Designing a nanobody against a Sphingomonadaceae nucleotidyltransferase domain-containing protein

Target sequence: MTESVAVYGFGSFFNGKARPHDIDLLLVHRSTDSESCKFAIDCKAQIKSELPAADVVMLSQAEAESLDFLERAKAIKLDNVSAATMEADVRELANRLLRR

Starting nanobody sequence: QVQLVESGGGVVQPGRSLRLSCAASGSDYSIEIMGWYRQAPGKQRELVASITSKDGTTNYADSVKGRFTISRDNSKNTMYLQMNSLKPEDTAVYYCYAKAWRYDDDPGGSLKEYWGQGTQVTVSS

A model of the two together, with the target as the first chain:
């Protein structure tokens, strides 16, 4: 099984009118299992290296559902990042966000 | 902002128990999730347990299920981790964390992660 995370944007960078200092990103990962958490942590680190201004929060799928986070935050789906192509996926995402 | 202070770590023999506490302080925040990660020397941090504030839903790493219990006292903004039947493999620095809404100029607020400084748990035979 190849691990993957769904990446969402939220907060003022994506929904606000102010000029924010941070890019708020949410990683939704499969579960609280060791493999899922490890990949989410690795992905967060890769995103921080490409986007130092990013503030990355991780939630498992169950946590995101329990909090109703996606609706509460008006989160916008941005992309998925696969373990098989993590660096390329993150670079493409980072390039897209920096053009905004 | 939220500040987190862990306490309760120490050195114990295998099979004994410890109770960790994490006190949260701050204003203008709504804490949504609290939990514990741990990090053993030379290893990555791993999730130990988490608890949601909405309905008290708990999650546990497979390695601690049945031995550890997470709970939260909302009136004190304090979270507890009861660690029973401790094993040498549980030796690590235990970090309290919180995911909290911060209400600022963002529509609907923003979710931020906060971490404590860590408390050492050593299980020595």
């Amino acid at each position: 099984m190849t691990e993957s995370v769904a990446v969402y944007g939220f907060g003022s960078f994506f929904n606000g009118k102010a000029r924010p200092h941070d890019i708020d990103l949410l990683l939704v990962h499969r579960s609280t299992d060791s493999e899922s958490c490890k990949f989410a942590i690795d992905c967060k680190a890769q995103i921080k290296s490409e986007l130092p201004a990013a503030d990355v929060v991780m939630l498992s799928q169950a946590e995101a559902e329990s909090l109703d986070f996606l609706e509460r935050a008006k989160a916008i789906k941005l992309d998925n990042v696969s373990a098989a192509t993590m660096e390329a996926d993150v670079r493409e995402l980072a390039n897209r966000l920096l053009r905004r | 902002q939220v500040q987190l202070v862990e306490s309760g770590g120490g050195v114990v023999q295998p099979g004994r128990s410890l109770r960790l506490s994490c006190a949260a302080s701050g204003s203008d925040y709504s804490i949504e999730i609290m939990g514990w990660y741990r990090q053993a020397p030379g290893k990555q941090r791993e999730l130990v347990a988490s608890i949601t504030s909405k309905d008290g839903t708990t999650n546990y790493a497979d390695s601690v299920k049945g031995r550890f219990t997470i709970s939260r006292d909302n009136s004190k903004n304090t979270m507890y981790l009861q660690m029973n039947s401790l094993k040498p493999e549980d030796t690590a620095v235990y970090y309290c964390y919180a995911k909290a809404w911060r209400y600022d100029d963002d529509p609907g607020g923003s979710l931020k992660e906060y971490w404590g400084q860590g408390t050492q748990v050593t299980v020595s035979s």

The site on the target combined a hydrophobic patch (Val57, Leu59, Leu67, Phe69) with acidic residues (Asp24, Asp55, Glu63) and basic ones (Lys44, Arg72). The starting binder met it with all three complementarity-determining regions (CDRs) and part of its framework. Numbering runs sequentially along each chain, not by an antibody scheme. All structures and binding effects here were computed and would need confirming by experiment.

1. T52I versus the starting design: predicted stronger. In CDR2, Thr52 had only grazed target Ser66, whereas isoleucine rested against target Glu63. The larger, nonpolar side chain may have fitted better along the glutamate's carbon stem. This variant became the baseline, the best design so far, on which further edits were made.

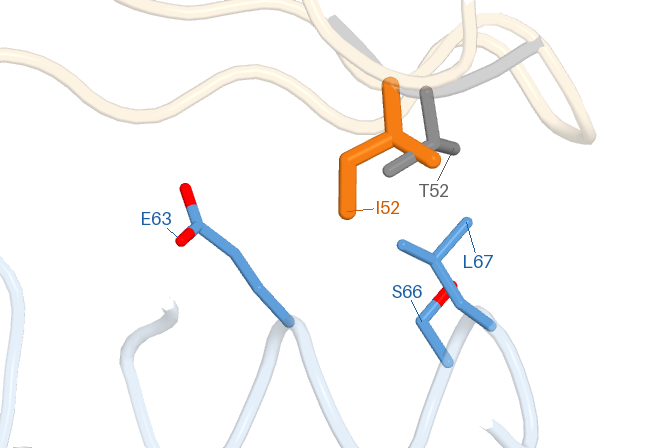
T52I near target Glu63, Ser66 and Leu67, with the old side chain gray, the new one orange and target residues blue. The close-ups each come from a single predicted structure, whose polar contacts are dashed; only those that persist from model to model count as bonds in the text.

2. G108Y on the target: a probable wash. CDR3's Gly108 had no stable contact, and tyrosine lay against the target's Gly11, Asn15 and Gly16. Binder Lys112 lost its salt bridge to target Asp22, perhaps offsetting the gain. The baseline stayed.

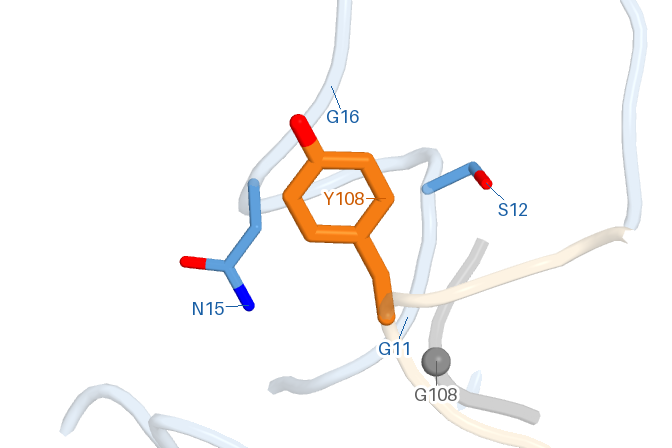
G108Y with target Gly11, Ser12, Asn15 and Gly16.

3. The modelled interface for E113F was likely far worse than the baseline's. In CDR3, Glu113 had paired with target Lys44, leaned on Val57 and hydrogen-bonded to the Met58 backbone. Phenylalanine's side chain can replace neither polar interaction, a plausible cause, although the variant could not be placed reliably. It was discarded.

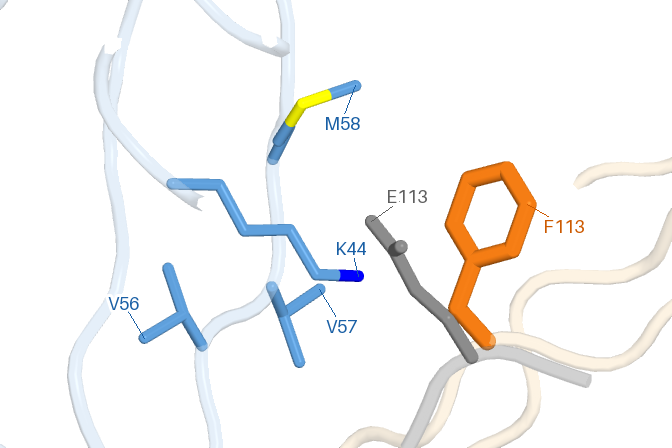
E113F with target Lys44, Val57 and Met58.

4. One would expect G109L/K112R to bind more weakly than the baseline. In CDR3, Leu109 skimmed target Phe10, Arg72 and Ala73, where glycine had no lasting contact. Arg112 kept lysine's bridges to target Asp22, Asp24 and Asp55. Binder Trp101 traded target Ala73 for Arg72, while binder Ile33 and Ile52 lost packing. Neither edit was kept.

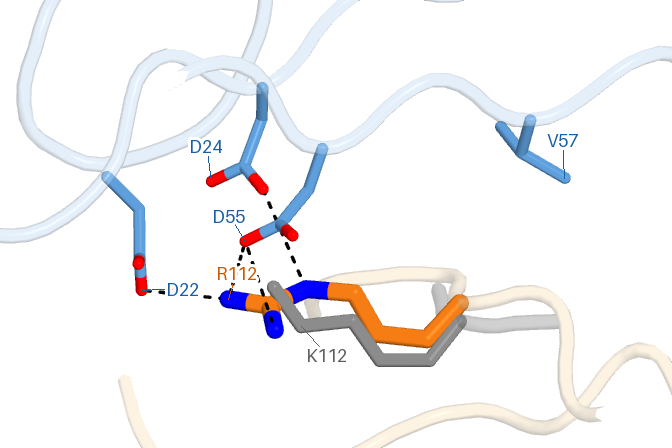
K112R with target Asp22, Asp24 and Asp55.

5. G108Y/K112R versus the baseline: predicted equivalent. Tyr108 hydrogen-bonded to the target's Asn15 backbone and touched its Lys74, but Arg112 bridged only to target Asp24. Gains and losses may have cancelled, and the baseline stood.

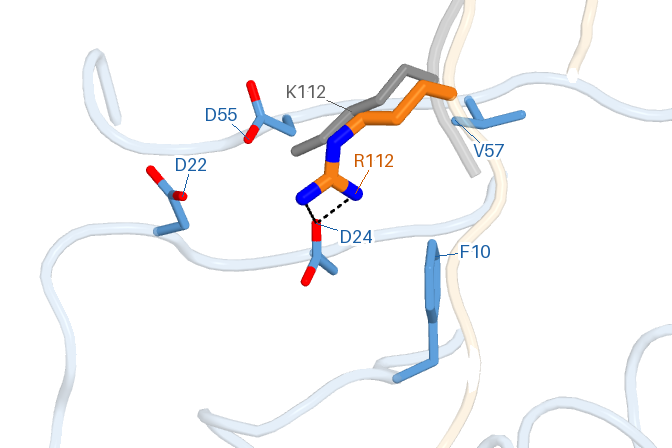
K112R with target Phe10, Asp22, Asp24 and Asp55.

6. G108Y/G109L on the target: probably no real change. Replacing the uninvolved glycines let Tyr108 cover the target's Asn15 loop and bond to its backbone, while Leu109 made only glancing contacts. Binder Ile52 left target Glu63. The added bulk brought no net predicted benefit and was not kept.

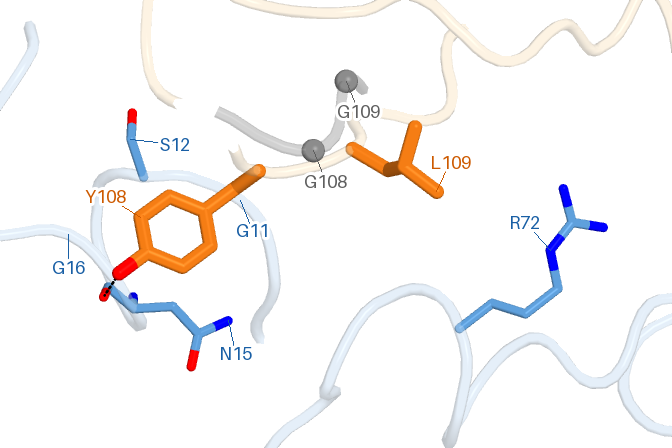
G108Y/G109L with target Gly11, Ser12, Asn15, Gly16 and Arg72.

7. The computed interface for G109L alone was likely worse than the baseline's. Leu109 and binder Trp101 both settled against target Arg72, while binder Ile52 lost target Glu63 and binder Lys112 lost target Asp22. The two bulky residues may have competed for one surface, a cost that Tyr108 perhaps offset in step 6. Leucine alone could therefore have accounted for step 4. The baseline was unchanged.

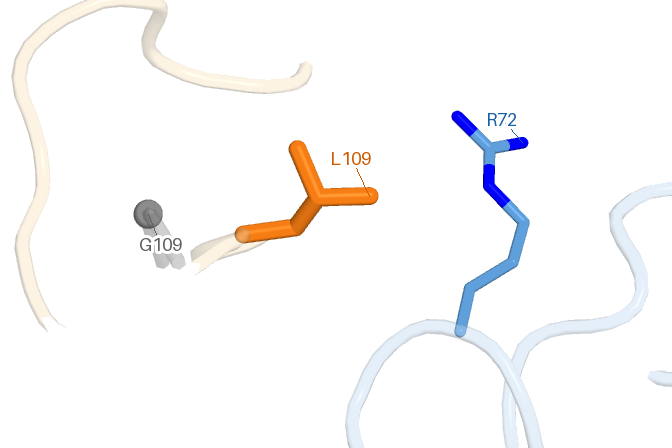
G109L with target Arg72.

8. K112F would be expected to bind less tightly than the baseline. Lysine's salt bridges to target Asp22, Asp24 and Asp55 gave way to a ring that merely brushed target Asp55 and Val57. This acidic cluster apparently preferred a positive partner, and lysine stayed.

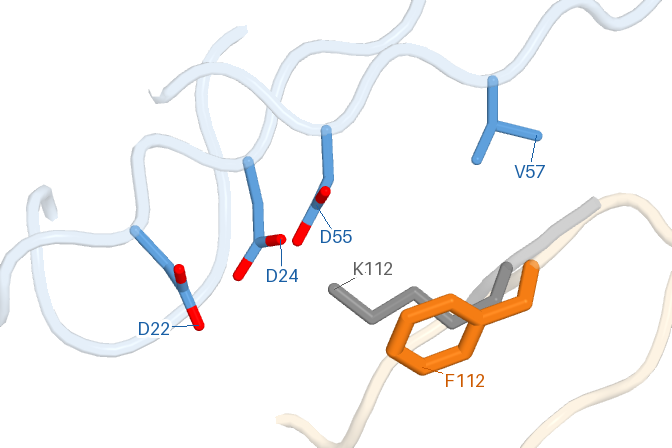
K112F with target Asp22, Asp24, Asp55 and Val57.

9. W101E/G109L versus the baseline: predicted stronger. Trp101 had covered target Phe69 and Ala73. Leu109 now took over that surface and also touched target Arg72, while Glu101 replaced binder Glu32 as the arginine's salt-bridge partner. Binder Pro107 gained contact with target Gly11 and Ser12. Removing tryptophan plausibly made room for leucine, though W101E was not tested alone. Both edits entered the baseline.

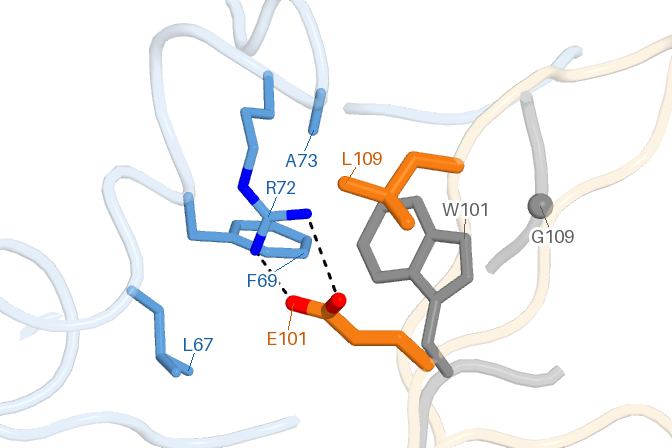
W101E/G109L with target Leu67, Phe69, Arg72 and Ala73.

10. P107G/G108Y on the target: a probable improvement. Gly107 gave up proline's contacts with target Gly11 and Ser12, while Tyr108 newly lay against target Asn15 and hydrogen-bonded to its backbone. A flexible neighbour may have helped seat the tyrosine, but the baseline had also changed since step 2, so neither edit could be credited alone. Both were carried forward.

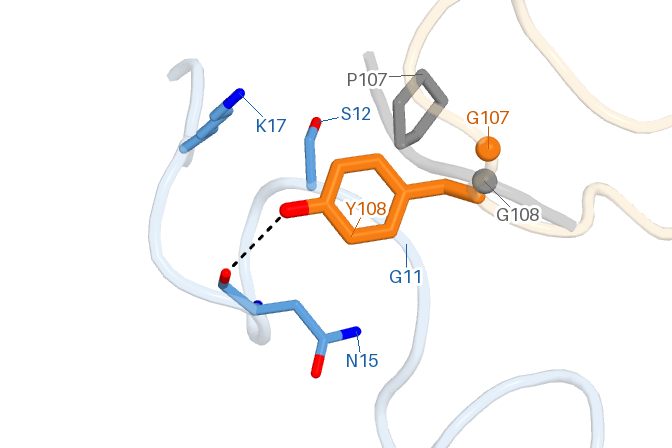
P107G/G108Y with target Gly11, Ser12, Asn15 and Lys17.

11. The predicted interface for E32L was likely on a par with the baseline's. In CDR1, leucine touched target Leu67 as glutamate had. Binder Ile33 and Tyr108 gained packing, but binder Lys99 and Lys112 lost their bridges to target Glu63 and Asp24, respectively. The trade appeared even, and Glu32 stayed.

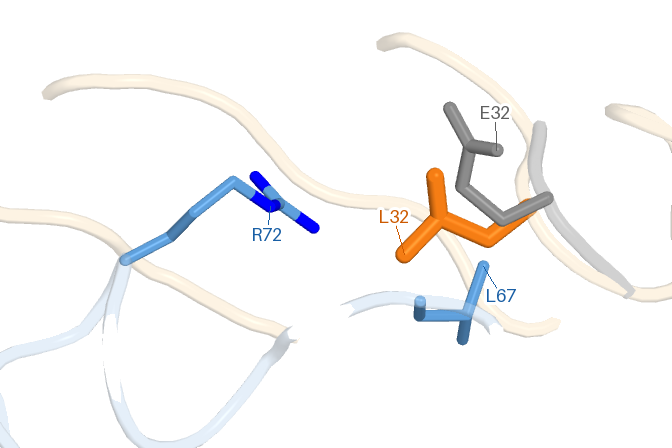
E32L with target Leu67 and Arg72.

12. One would expect K112R alone to bind about as tightly as the baseline. Lysine had bridged target Asp24 and Asp55, whereas arginine bridged only the latter and also rested against it. Charge seemed to matter more than exact pairing. The baseline kept lysine.

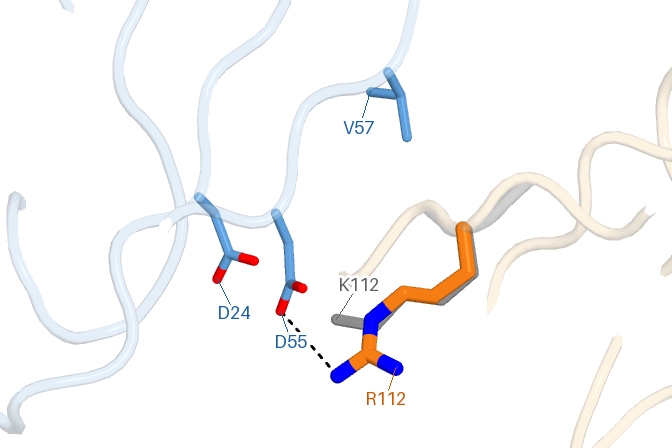
K112R with target Asp24, Asp55 and Val57.

13. S53I/K112R versus the baseline: computed to be equivalent. Neither serine nor isoleucine at CDR2 position 53 engaged the target consistently, and Arg112 preserved the bridges to target Asp24 and Asp55. Little changed at the interface, and the baseline held.

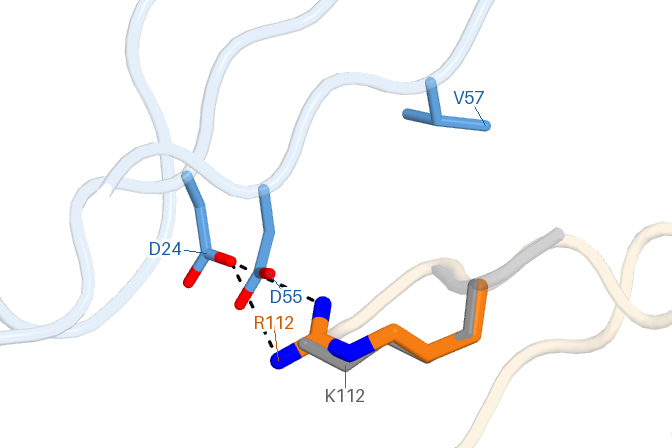
K112R beside target Asp24, Asp55 and Val57.

14. S30T/E32L on the target: a probable wash. CDR1 position 30 had no stable contact before or after, and Leu32 stayed on target Leu67, with the same exchange of salt bridges for packing as in step 11. Neither edit was adopted.

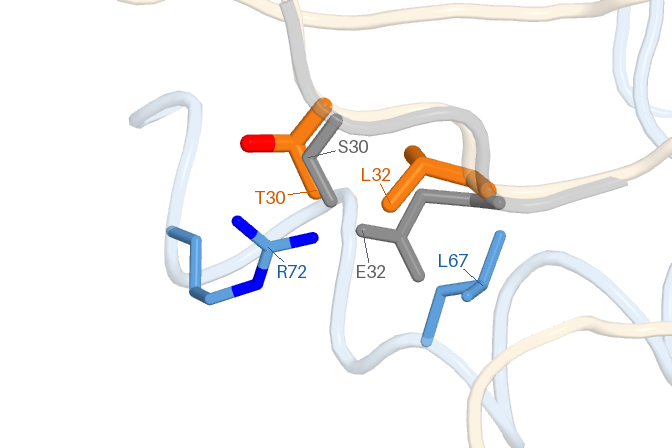
S30T/E32L with target Leu67 and Arg72.

15. The modelled interface for E32L/Y103R likely matched the baseline's. Leu32 behaved as before. In CDR3, Tyr103 had grazed target Arg72, and Arg103 put a like charge near it. Any repulsion was apparently small or offset, perhaps by a new hydrogen bond from the binder's own Asp55 to target Ser66. The baseline remained.

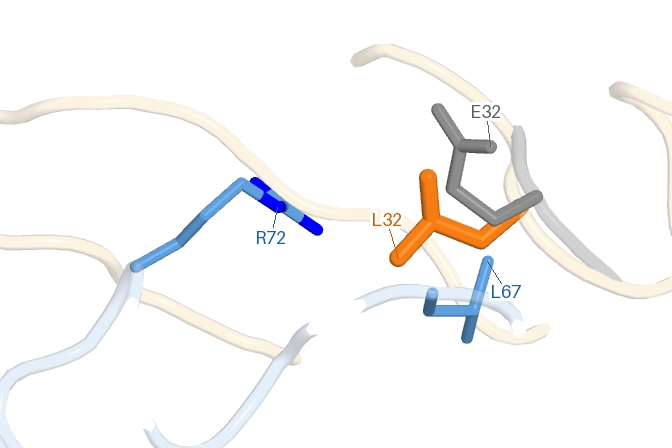
E32L beside target Leu67 and Arg72.

16. D28I/K112R would be expected to bind more weakly than the baseline. CDR1 position 28 had no lasting contact either way, and Arg112 kept target Asp24 but lost Asp55. Since K112R alone had been neutral, D28I or the combination may have been responsible, but the contacts did not settle why. Both edits were dropped.

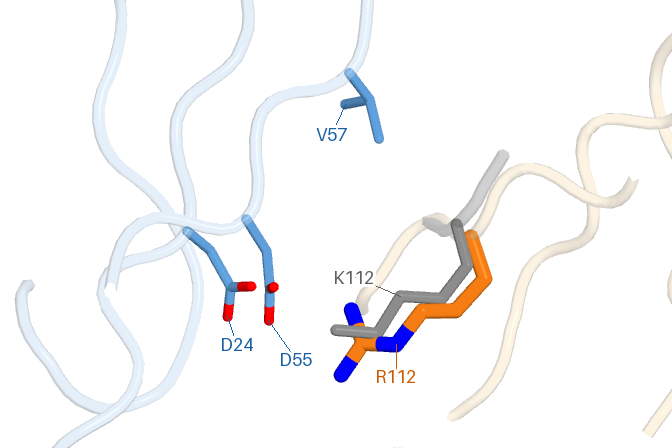
K112R near target Asp24, Asp55 and Val57.

The best design came from step 10 and carried T52I/W101E/P107G/G108Y/G109L. It was predicted to bind far better than the start, with a confidently modelled interface.

Final sequence: QVQLVESGGGVVQPGRSLRLSCAASGSDYSIEIMGWYRQAPGKQRELVASIISKDGTTNYADSVKGRFTISRDNSKNTMYLQMNSLKPEDTAVYYCYAKAERYDDDGYLSLKEYWGQGTQVTVSS

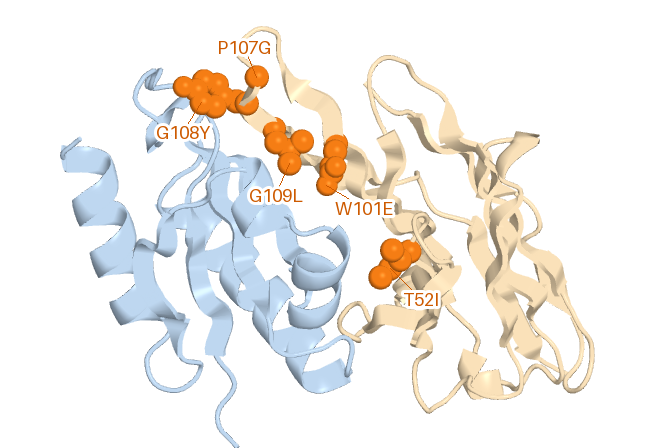
The final complex, with the target pale blue, the binder pale orange and side chains that differ from the start as orange spheres.

The predictions favored a CDR3 that matched the target's charges around a hydrophobic centre. Binder Glu113 paired with target Lys44, binder Glu101 with target Arg72, and binder Lys99 with target Glu63, while either lysine or arginine at binder position 112 suited the target's aspartates. Binder Leu109 and Leu111 covered the patch around target Phe69, and binder Tyr108 reached the target's Asn15 loop. Context mattered: Leu109 was favored only alongside Glu101, and Tyr108 only in the design that added Gly107.

Outside CDR3, the models preferred isoleucine to threonine at binder position 52. The framework's Gln44 and Leu47 also contacted the target, though their importance, like that of binder Lys99 and Leu111, went untested. The predictions argued against replacing the charges at binder positions 112 and 113 with phenylalanine, and against adding Leu109 while Trp101 remained. Steps that edited binder positions 28, 30, 32, 53 or 103 brought no predicted gain.